# Tuning a nanobody against Arabidopsis At1g05835

The target, uncharacterized protein At1g05835 from Arabidopsis thaliana (possibly a single domain of it): AICEGKSSEPAVRQTQVKWREGKKFRVEVMNKCPMCPIINLRLKCQGFPQSLVDPTFLRVLSSSAGNCVVNDGLPLSPMQTLSFNYSNTHQFALRPLSWSFQCE

The starting binder, a nanobody (VHH): QVQLVESGGGLVQPGGSLRLSCAASGFTFRLYEMNWVRQPPGKGLEWVSGITSRNSFATYADSVEGRFTIIRDNDKKMVYLQMTSLKTEDTAVYYCAKDSVISGGFGPGDSGLDSEGQGTQVTVSS

This is the structural model for those sequences.
């Protein structure tokens, strides 16, 4: 059963990149499946404004519902990480919402 | 070797304009997010603006939004910062910085620190 367990759930990490007088957050979105591309990856992104991020990395479909598309739904290869930055006074919660593995 | 050379700084009165330039070499410029950061007198580094490689998508710190414009030229391997409506608070050494990972891309995301140039001084004073 390829990538059916919780250990294959995509990972979202954020780290604060300190510039001493500013706040910059690096977001890393990882396909943890060693075998299959992940497609149609969406994040829960409540309140995240589109103006903070390049839409080709993270597209805000609904700010109020907290629905964002990673990489325009295009595949991330097995174990691939997509990285992007945003600047804000506070860190937004970004969590996996839905995804599919393309194991064929 | 990554090399970033900033220029275009100077002394300007409040309300004035300057354009900073950054010449980049030693890496595949078009693949990386580029940033401007600044160090005001007696303070730490402060992020000012960034521009992505995929769409040349520009972002700005709240303190400069609406007054500064970041531009990249992939053919010339240049990044610019067009500054207008300058305030005394904008006085700082300005640095061009290369992101440590390929923008929008590949790799584990555990790279080291960003690369920065030597800086260019901007002084806004009457």
């Amino acid at each position: 059963a390829i990538c059916e367990g919780k250990s294959s759930e995509p990972a979202v990490r954020q780290t604060q990149v300190k510039w001493r007088e500013g706040k910059k957050f690096r977001v890393e979105v990882m396909n943890k499946c060693p075998m299959c591309p992940i497609i149609n990856l969406r994040l829960k992104c409540q309140g995240f404004p589109q103006s903070l991020v390049d839409p080709t990395f993270l597209r805000v479909l609904s700010s109020s519902a907290g629905n964002c598309v990673v990489n325009d739904g295009l595949p991330l290869s097995p174990m691939q990480t997509l990285s992007f930055n945003y600047s804000n006074t506070h860190q937004f919660a970004l969590r996996p919402l839905s995804w599919s593995f393309q194991c064929e | 070797q990554v090399q970033l050379v900033e220029s275009g700084g100077g002394l300007v009165q409040p309300g004035g304009s300057l354009r900073l330039s950054c010449a980049a070499s030693g890496f595949t410029f078009r693949l990386y997010e580029m940033n401007w950061v600044r160090q005001p007198p007696g303070k730490g580094l402060e992020w000012v603006s960034g521009i992505t490689s995929r769409n040349s998508f520009a972002t700005y710190a709240d303190s400069v939004e609406g007054r500064f414009t970041i531009i990249r030229d992939n053919d010339k391997k240049m990044v610019y910062l067009q500054m207008t409506s300058l305030k005394t608070e904008d006085t700082a050494v300005y640095y061009c910085a290369k992101d440590s990972v390929i923008s929008g891309g590949f790799g584990p995301g555990d790279s080291g620190l960003d690369s920065e140039g030597q800086g260019t001084q901007v002084t806004v004073s009457s």

Residues are numbered sequentially along each chain, not by an antibody scheme. Every structure and outcome here reflects how a prediction model sees the interface, and none comes from an experiment.

The site spans several target strands and nearby loops. At one end, the binder's framework residues Val37, Leu45 and Trp47 gather around target Trp19. On the strands, binder Asp99 forms a salt bridge with target Arg26, and binder Gly104 pairs backbone to backbone with target Ser83. The binder's second variable loop, CDR2, meets a target loop carrying Asp54, Thr56 and Phe57. Both chains have a Phe57, so watch which is meant.

## CDR2, CDR3 and the surface around target Phe57

The first design, S53A/S103E/G105L, is predicted to strengthen binding slightly. In the third variable loop, CDR3, Glu103 rests against target Phe57, which Ser103 only grazed. Leu105 brushes target Gln80 and Thr81, while position 53 has no stable contact before or after. Elsewhere, binder Asn55 gains a hydrogen bond to target Thr56, and binder Thr52 leaves target Phe57.

Glutamate's longer side chain may cover the aromatic ring better than serine does, but no single mutation can take the credit. All three enter the working design, the baseline for the next comparison.

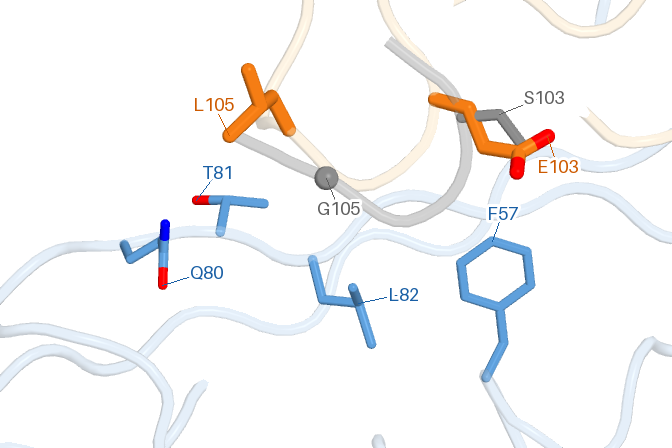
G105L and S103E beside target Phe57, Gln80, Thr81 and Leu82, with old side chains in gray, new ones in orange and target residues in blue. In every panel, a dashed line is a polar contact in that particular model; only those that persist from model to model count as bonds in the text.

With A53S/N55R/E103S, the modelled interaction gets weaker. These mutations restore two serines, removing the glutamate that lay against target Phe57, and replace an asparagine that hydrogen-bonded to target Asp54 and Thr56. Arginine might seem a natural partner for aspartate, but the binder cannot be placed reliably, so its new contacts and the cause of the loss are unknown. The working design stays as it is.

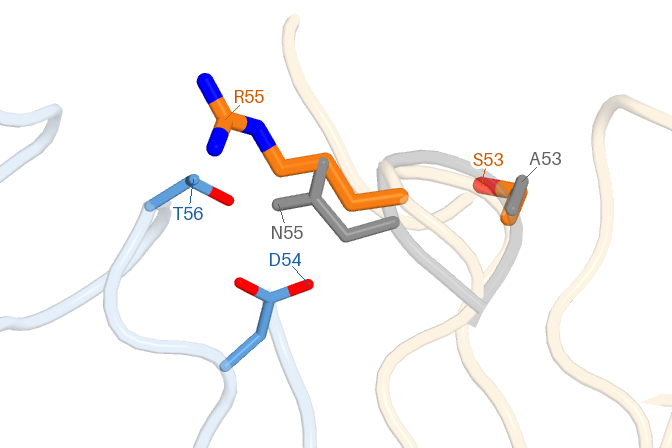
N55R and A53S, shown with target Asp54 and Thr56.

T59L is expected to reduce affinity slightly. Binder Thr59 only skims target Ser51 and Leu52, and leucine does little more, adding a glancing touch on target Lys24. The framework gains contacts with target Trp19 and Arg20, but binder Asn55 loses its packing against target Asp54 and its bond to Thr56, and binder Phe57 slips off target Val53. The extra bulk may disturb CDR2 without finding much surface to bury. Thr59 is kept.

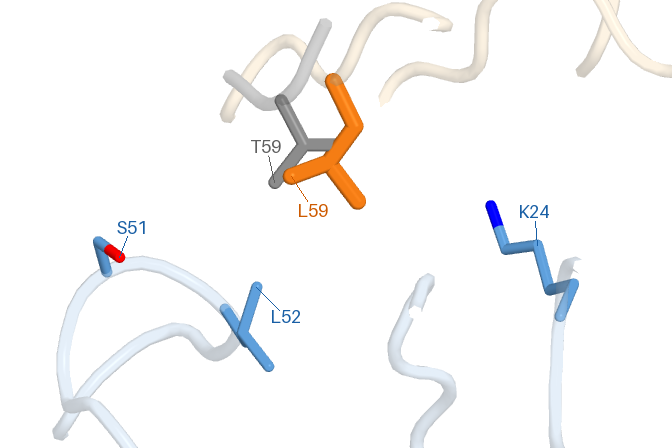
T59L near target Lys24, Ser51 and Leu52.

The design carrying L105H is predicted to bind more tightly. Where leucine lightly touched target Gln80 and Thr81, His105 hydrogen-bonds through its backbone to target Ser83. Because the bond uses the main chain, histidine's effect may be indirect, perhaps changing how CDR3 lies along the strand. The gain comes despite lost hydrogen bonds from binder Ser100 to target Arg26 and from binder Phe106 to target Thr81, so the contacts explain it only partly. His105 joins the working design.

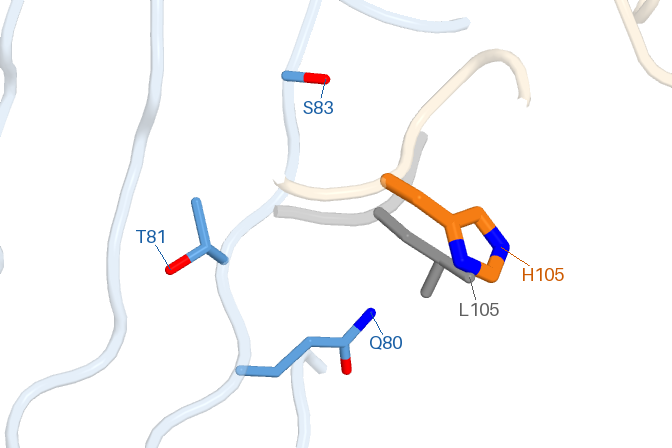
L105H alongside target Gln80, Thr81 and Ser83.

T52K/T59V/E103L is predicted to diminish binding sharply. Beforehand, binder Thr52 hydrogen-bonds to target Asp54, Thr59 sits at the fringe of the interface, and Glu103 leans on target Phe57. Afterward, there is no trustworthy arrangement to inspect. A long lysine may not fit where a compact threonine met the aspartate, however attractive the charges, but either of the other mutations could be responsible. None is carried forward.

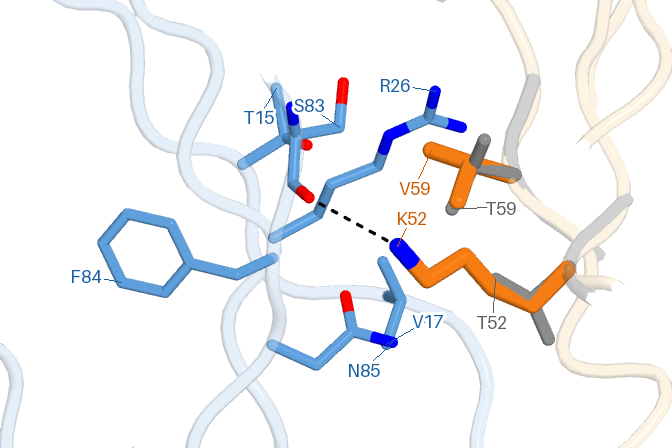
T59V and T52K, with the old binder laid onto the new pose, among target residues including Val17, Arg26, Ser83 and Asn85.

For N55H/F57V/E103Y, the prediction is much weaker binding. In the working design, binder Phe57 spreads across target Ser51, Val53, Asp54 and Pro55. Binder Asn55 lightly touches the same loop, and Glu103 contacts target Phe57. Valine probably cannot cover what a phenyl ring did, and the new rings at 55 and 103 may be hard to accommodate. With the resulting pose uncertain, these ideas cannot be told apart, and all three mutations are dropped.

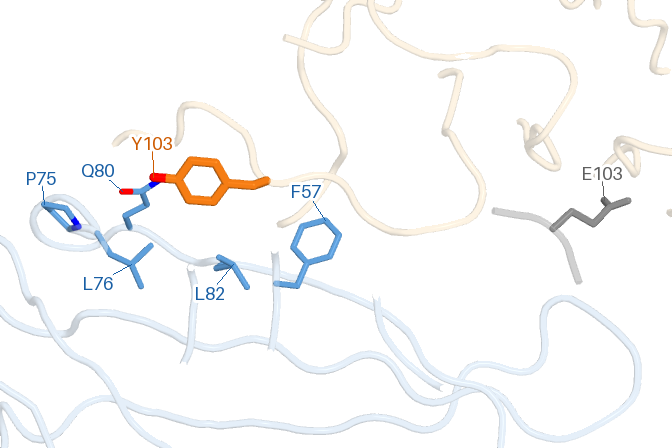
E103Y, with the old binder superimposed on the new pose, shown with target Phe57, Pro75, Leu76, Gln80 and Leu82.

## The loop backbones and the strand around target Ser83

I102P leaves predicted binding essentially unchanged. Binder Ile102 has no lasting contact, and proline just reaches target Ser83. Hydrogen bonds appear from binder Asp99 to target Asn85 and from the Gly104 backbone to target Ser83, while the one from binder Thr52 to target Asp54 disappears. Proline restricts the backbone, which the loop seems to tolerate, with gains and losses roughly cancelling. The working design is unchanged.

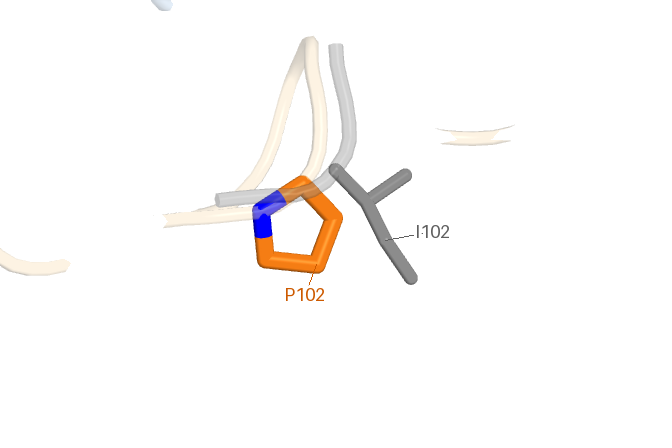
I102P, with no target residue near enough to be drawn.

S56G/I102P/H105L is predicted to boost binding. The pose shifts, and position 105 trades its backbone bond to target Ser83 for leucine packing against target Leu76, Gln80 and Leu82, a largely nonpolar patch well suited to it. Pro102 grazes target Ser83, and position 56 remains without a steady partner. Binder Ala97 also meets target Trp19, and Asp99 bonds to target Asn85, although Thr52 loses its bond to target Asp54.

Leucine previously fared worse than histidine, and proline alone was neutral. Plausibly, a flexible glycine in one loop and a rigid proline in the other let leucine settle differently, though their shares are not separated. The three become part of the working design together.

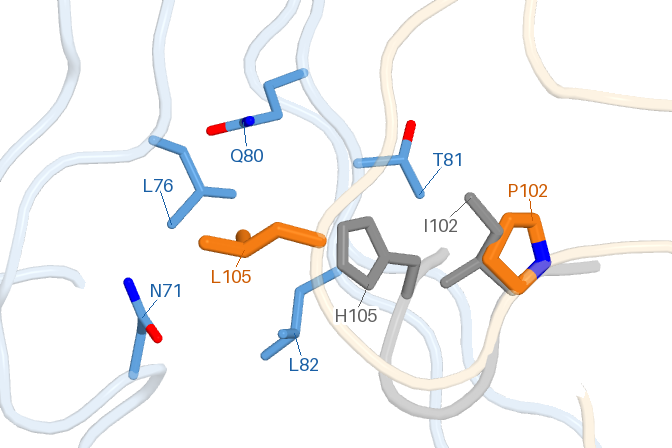
H105L and I102P, with the old binder overlaid on the new pose, beside target Asn71, Leu76, Gln80, Thr81 and Leu82.

After A58P, the modelled interaction is about as strong as before. Neither alanine nor proline holds a contact with the target here. Binder Ser63 gains a hydrogen bond to target Glu21, and binder Asp99 and Val101 close in on target Arg26, while Ala97 leaves target Trp19. These indirect changes bring no apparent net benefit, and Ala58 stays.

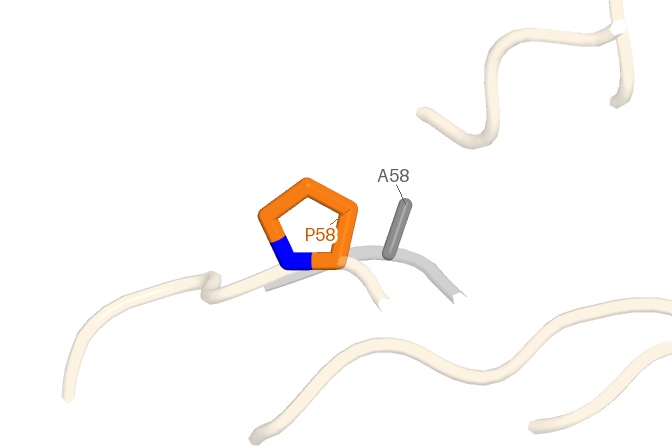
A58P, with no target residue within drawing range.

## Charged side chains around the interface

N55R, this time alone, has no appreciable effect on predicted affinity. The asparagine's hydrogen bond to target Asp54 gives way to a salt bridge and packing with the same residue. New contacts form with target Arg20 and Lys24, while binder Ala97 loses target Trp19. An exposed ion pair must repay the cost of shedding water and ordering a long side chain, and arginine may only break even. It is not adopted.

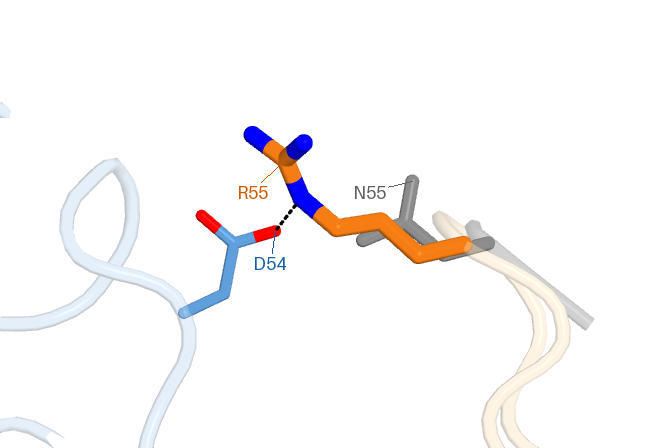
N55R next to target Asp54.

N55K is expected to enhance affinity. Lysine likewise replaces the hydrogen bond with a salt bridge to target Asp54, and binder Asp114 comes to rest against target Lys18. Charge alone cannot be the explanation, since arginine supplies it too. Lysine's smaller charged tip may fit this spot more easily, and here Ala97 keeps its contact with target Trp19. The working design takes on Lys55.

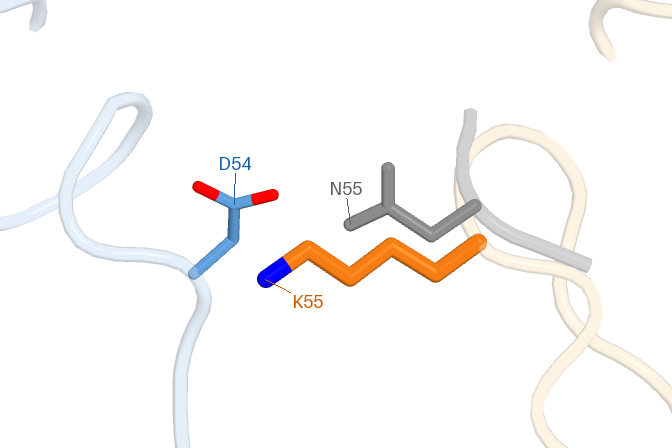
N55K next to target Asp54.

Predicted binding holds steady with G112D. Neither residue at binder position 112 engages the target consistently, so the added charge has no direct partner. Nearby, binder Asp114 exchanges its contact with target Lys18 for a salt bridge to target Arg26. Target Trp19 gains a backbone hydrogen bond with binder Trp47 but loses Ala97. The trades appear to balance, and Gly112 is retained.

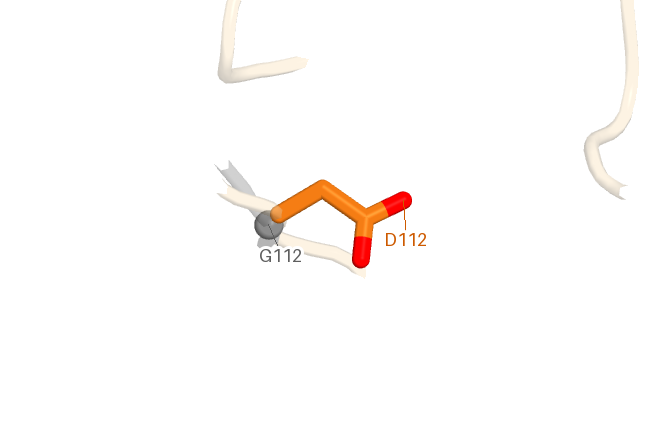
G112D, with no target residue close enough to show.

## The target's Leu76 patch and Thr56 loop

L105Q is predicted to weaken binding greatly. Leucine nestles against target Leu76, Gln80 and Leu82, whereas the glutamine variant has no dependable pose. As a lone mutation, it ties the loss to position 105. A flexible, strongly hydrated amide is probably a poor match for the target's leucines. Polarity need not be the whole story, because histidine, with its flat ring, did well in an earlier sequence and pose. Leu105 remains.

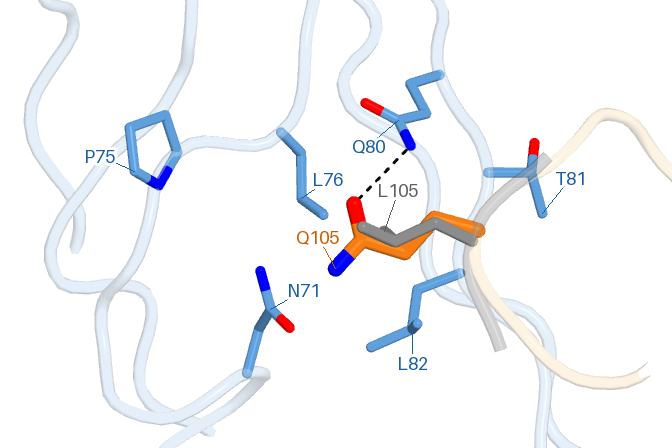
L105Q among target Asn71, Pro75, Leu76, Gln80, Thr81 and Leu82.

With R54Y, the nanobody is predicted to bind more weakly. Binder Arg54 both hydrogen-bonds to target Thr56 and lies against target Phe57. Tyrosine keeps the Phe57 contact and adds packing against target Asp54, but the hydrogen bond goes, as does binder Pro108's contact with target Met79. Arginine's long reach and polar tip seem to serve this mixed surface better, and its charge may also help near the aspartate. Arg54 is kept.

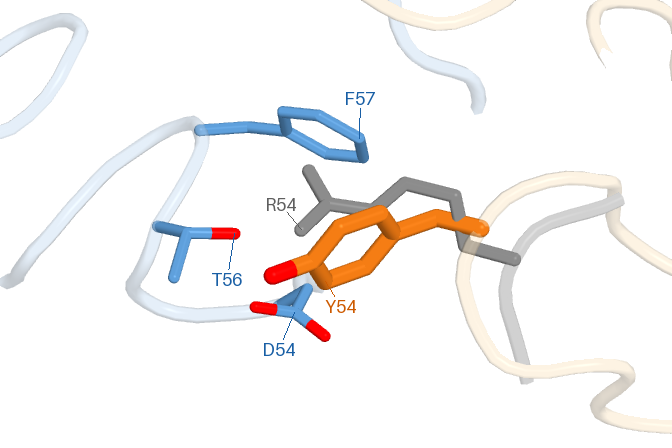
R54Y with target Asp54, Thr56 and Phe57.

## The interface as a whole

The best design overall carries S53A/N55K/S56G/I102P/S103E/G105L. It is predicted to bind far more tightly than the starting nanobody, with moderate confidence in the modelled interface.

Its sequence: QVQLVESGGGLVQPGGSLRLSCAASGFTFRLYEMNWVRQPPGKGLEWVSGITARKGFATYADSVEGRFTIIRDNDKKMVYLQMTSLKTEDTAVYYCAKDSVPEGLFGPGDSGLDSEGQGTQVTVSS

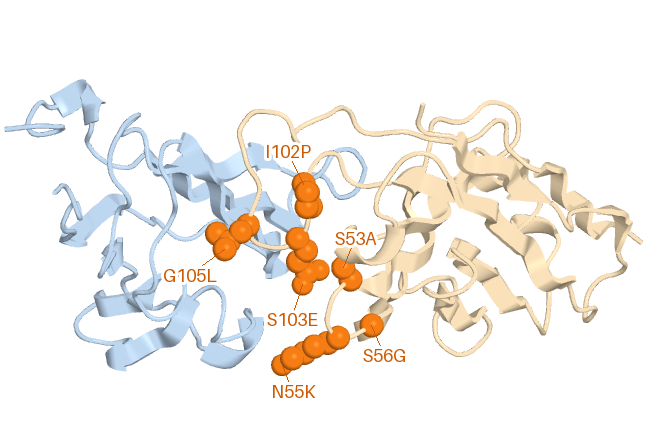
The final complex, with the target in pale blue, the binder in pale orange and side chains that differ from the start as orange spheres.

The predictions favor a binder that covers target Trp19 with nonpolar framework residues (Val37, Trp47 and Ala97) and answers target Lys24 and Arg26 with acids (Glu33 and Asp99). In CDR3, Gly104 and Phe106 pair with the target backbone at Ser83 and Thr81. These binder positions were never mutated, so their value is inferred from contacts alone.

Among the positions varied, the predictions favor arginine at 54 for target Thr56 and Phe57, lysine at 55 for target Asp54, and, alongside Gly56 and Pro102, leucine at 105 for the patch around target Leu76 and Leu82. They disfavor glutamine at 105, tyrosine at 54 and, mildly, leucine at 59. Keeping binder Thr52, Phe57 and Glu103 looks prudent, although they were replaced only in combinations. A lone proline or charge at a position without steady target contact brings no predicted gain.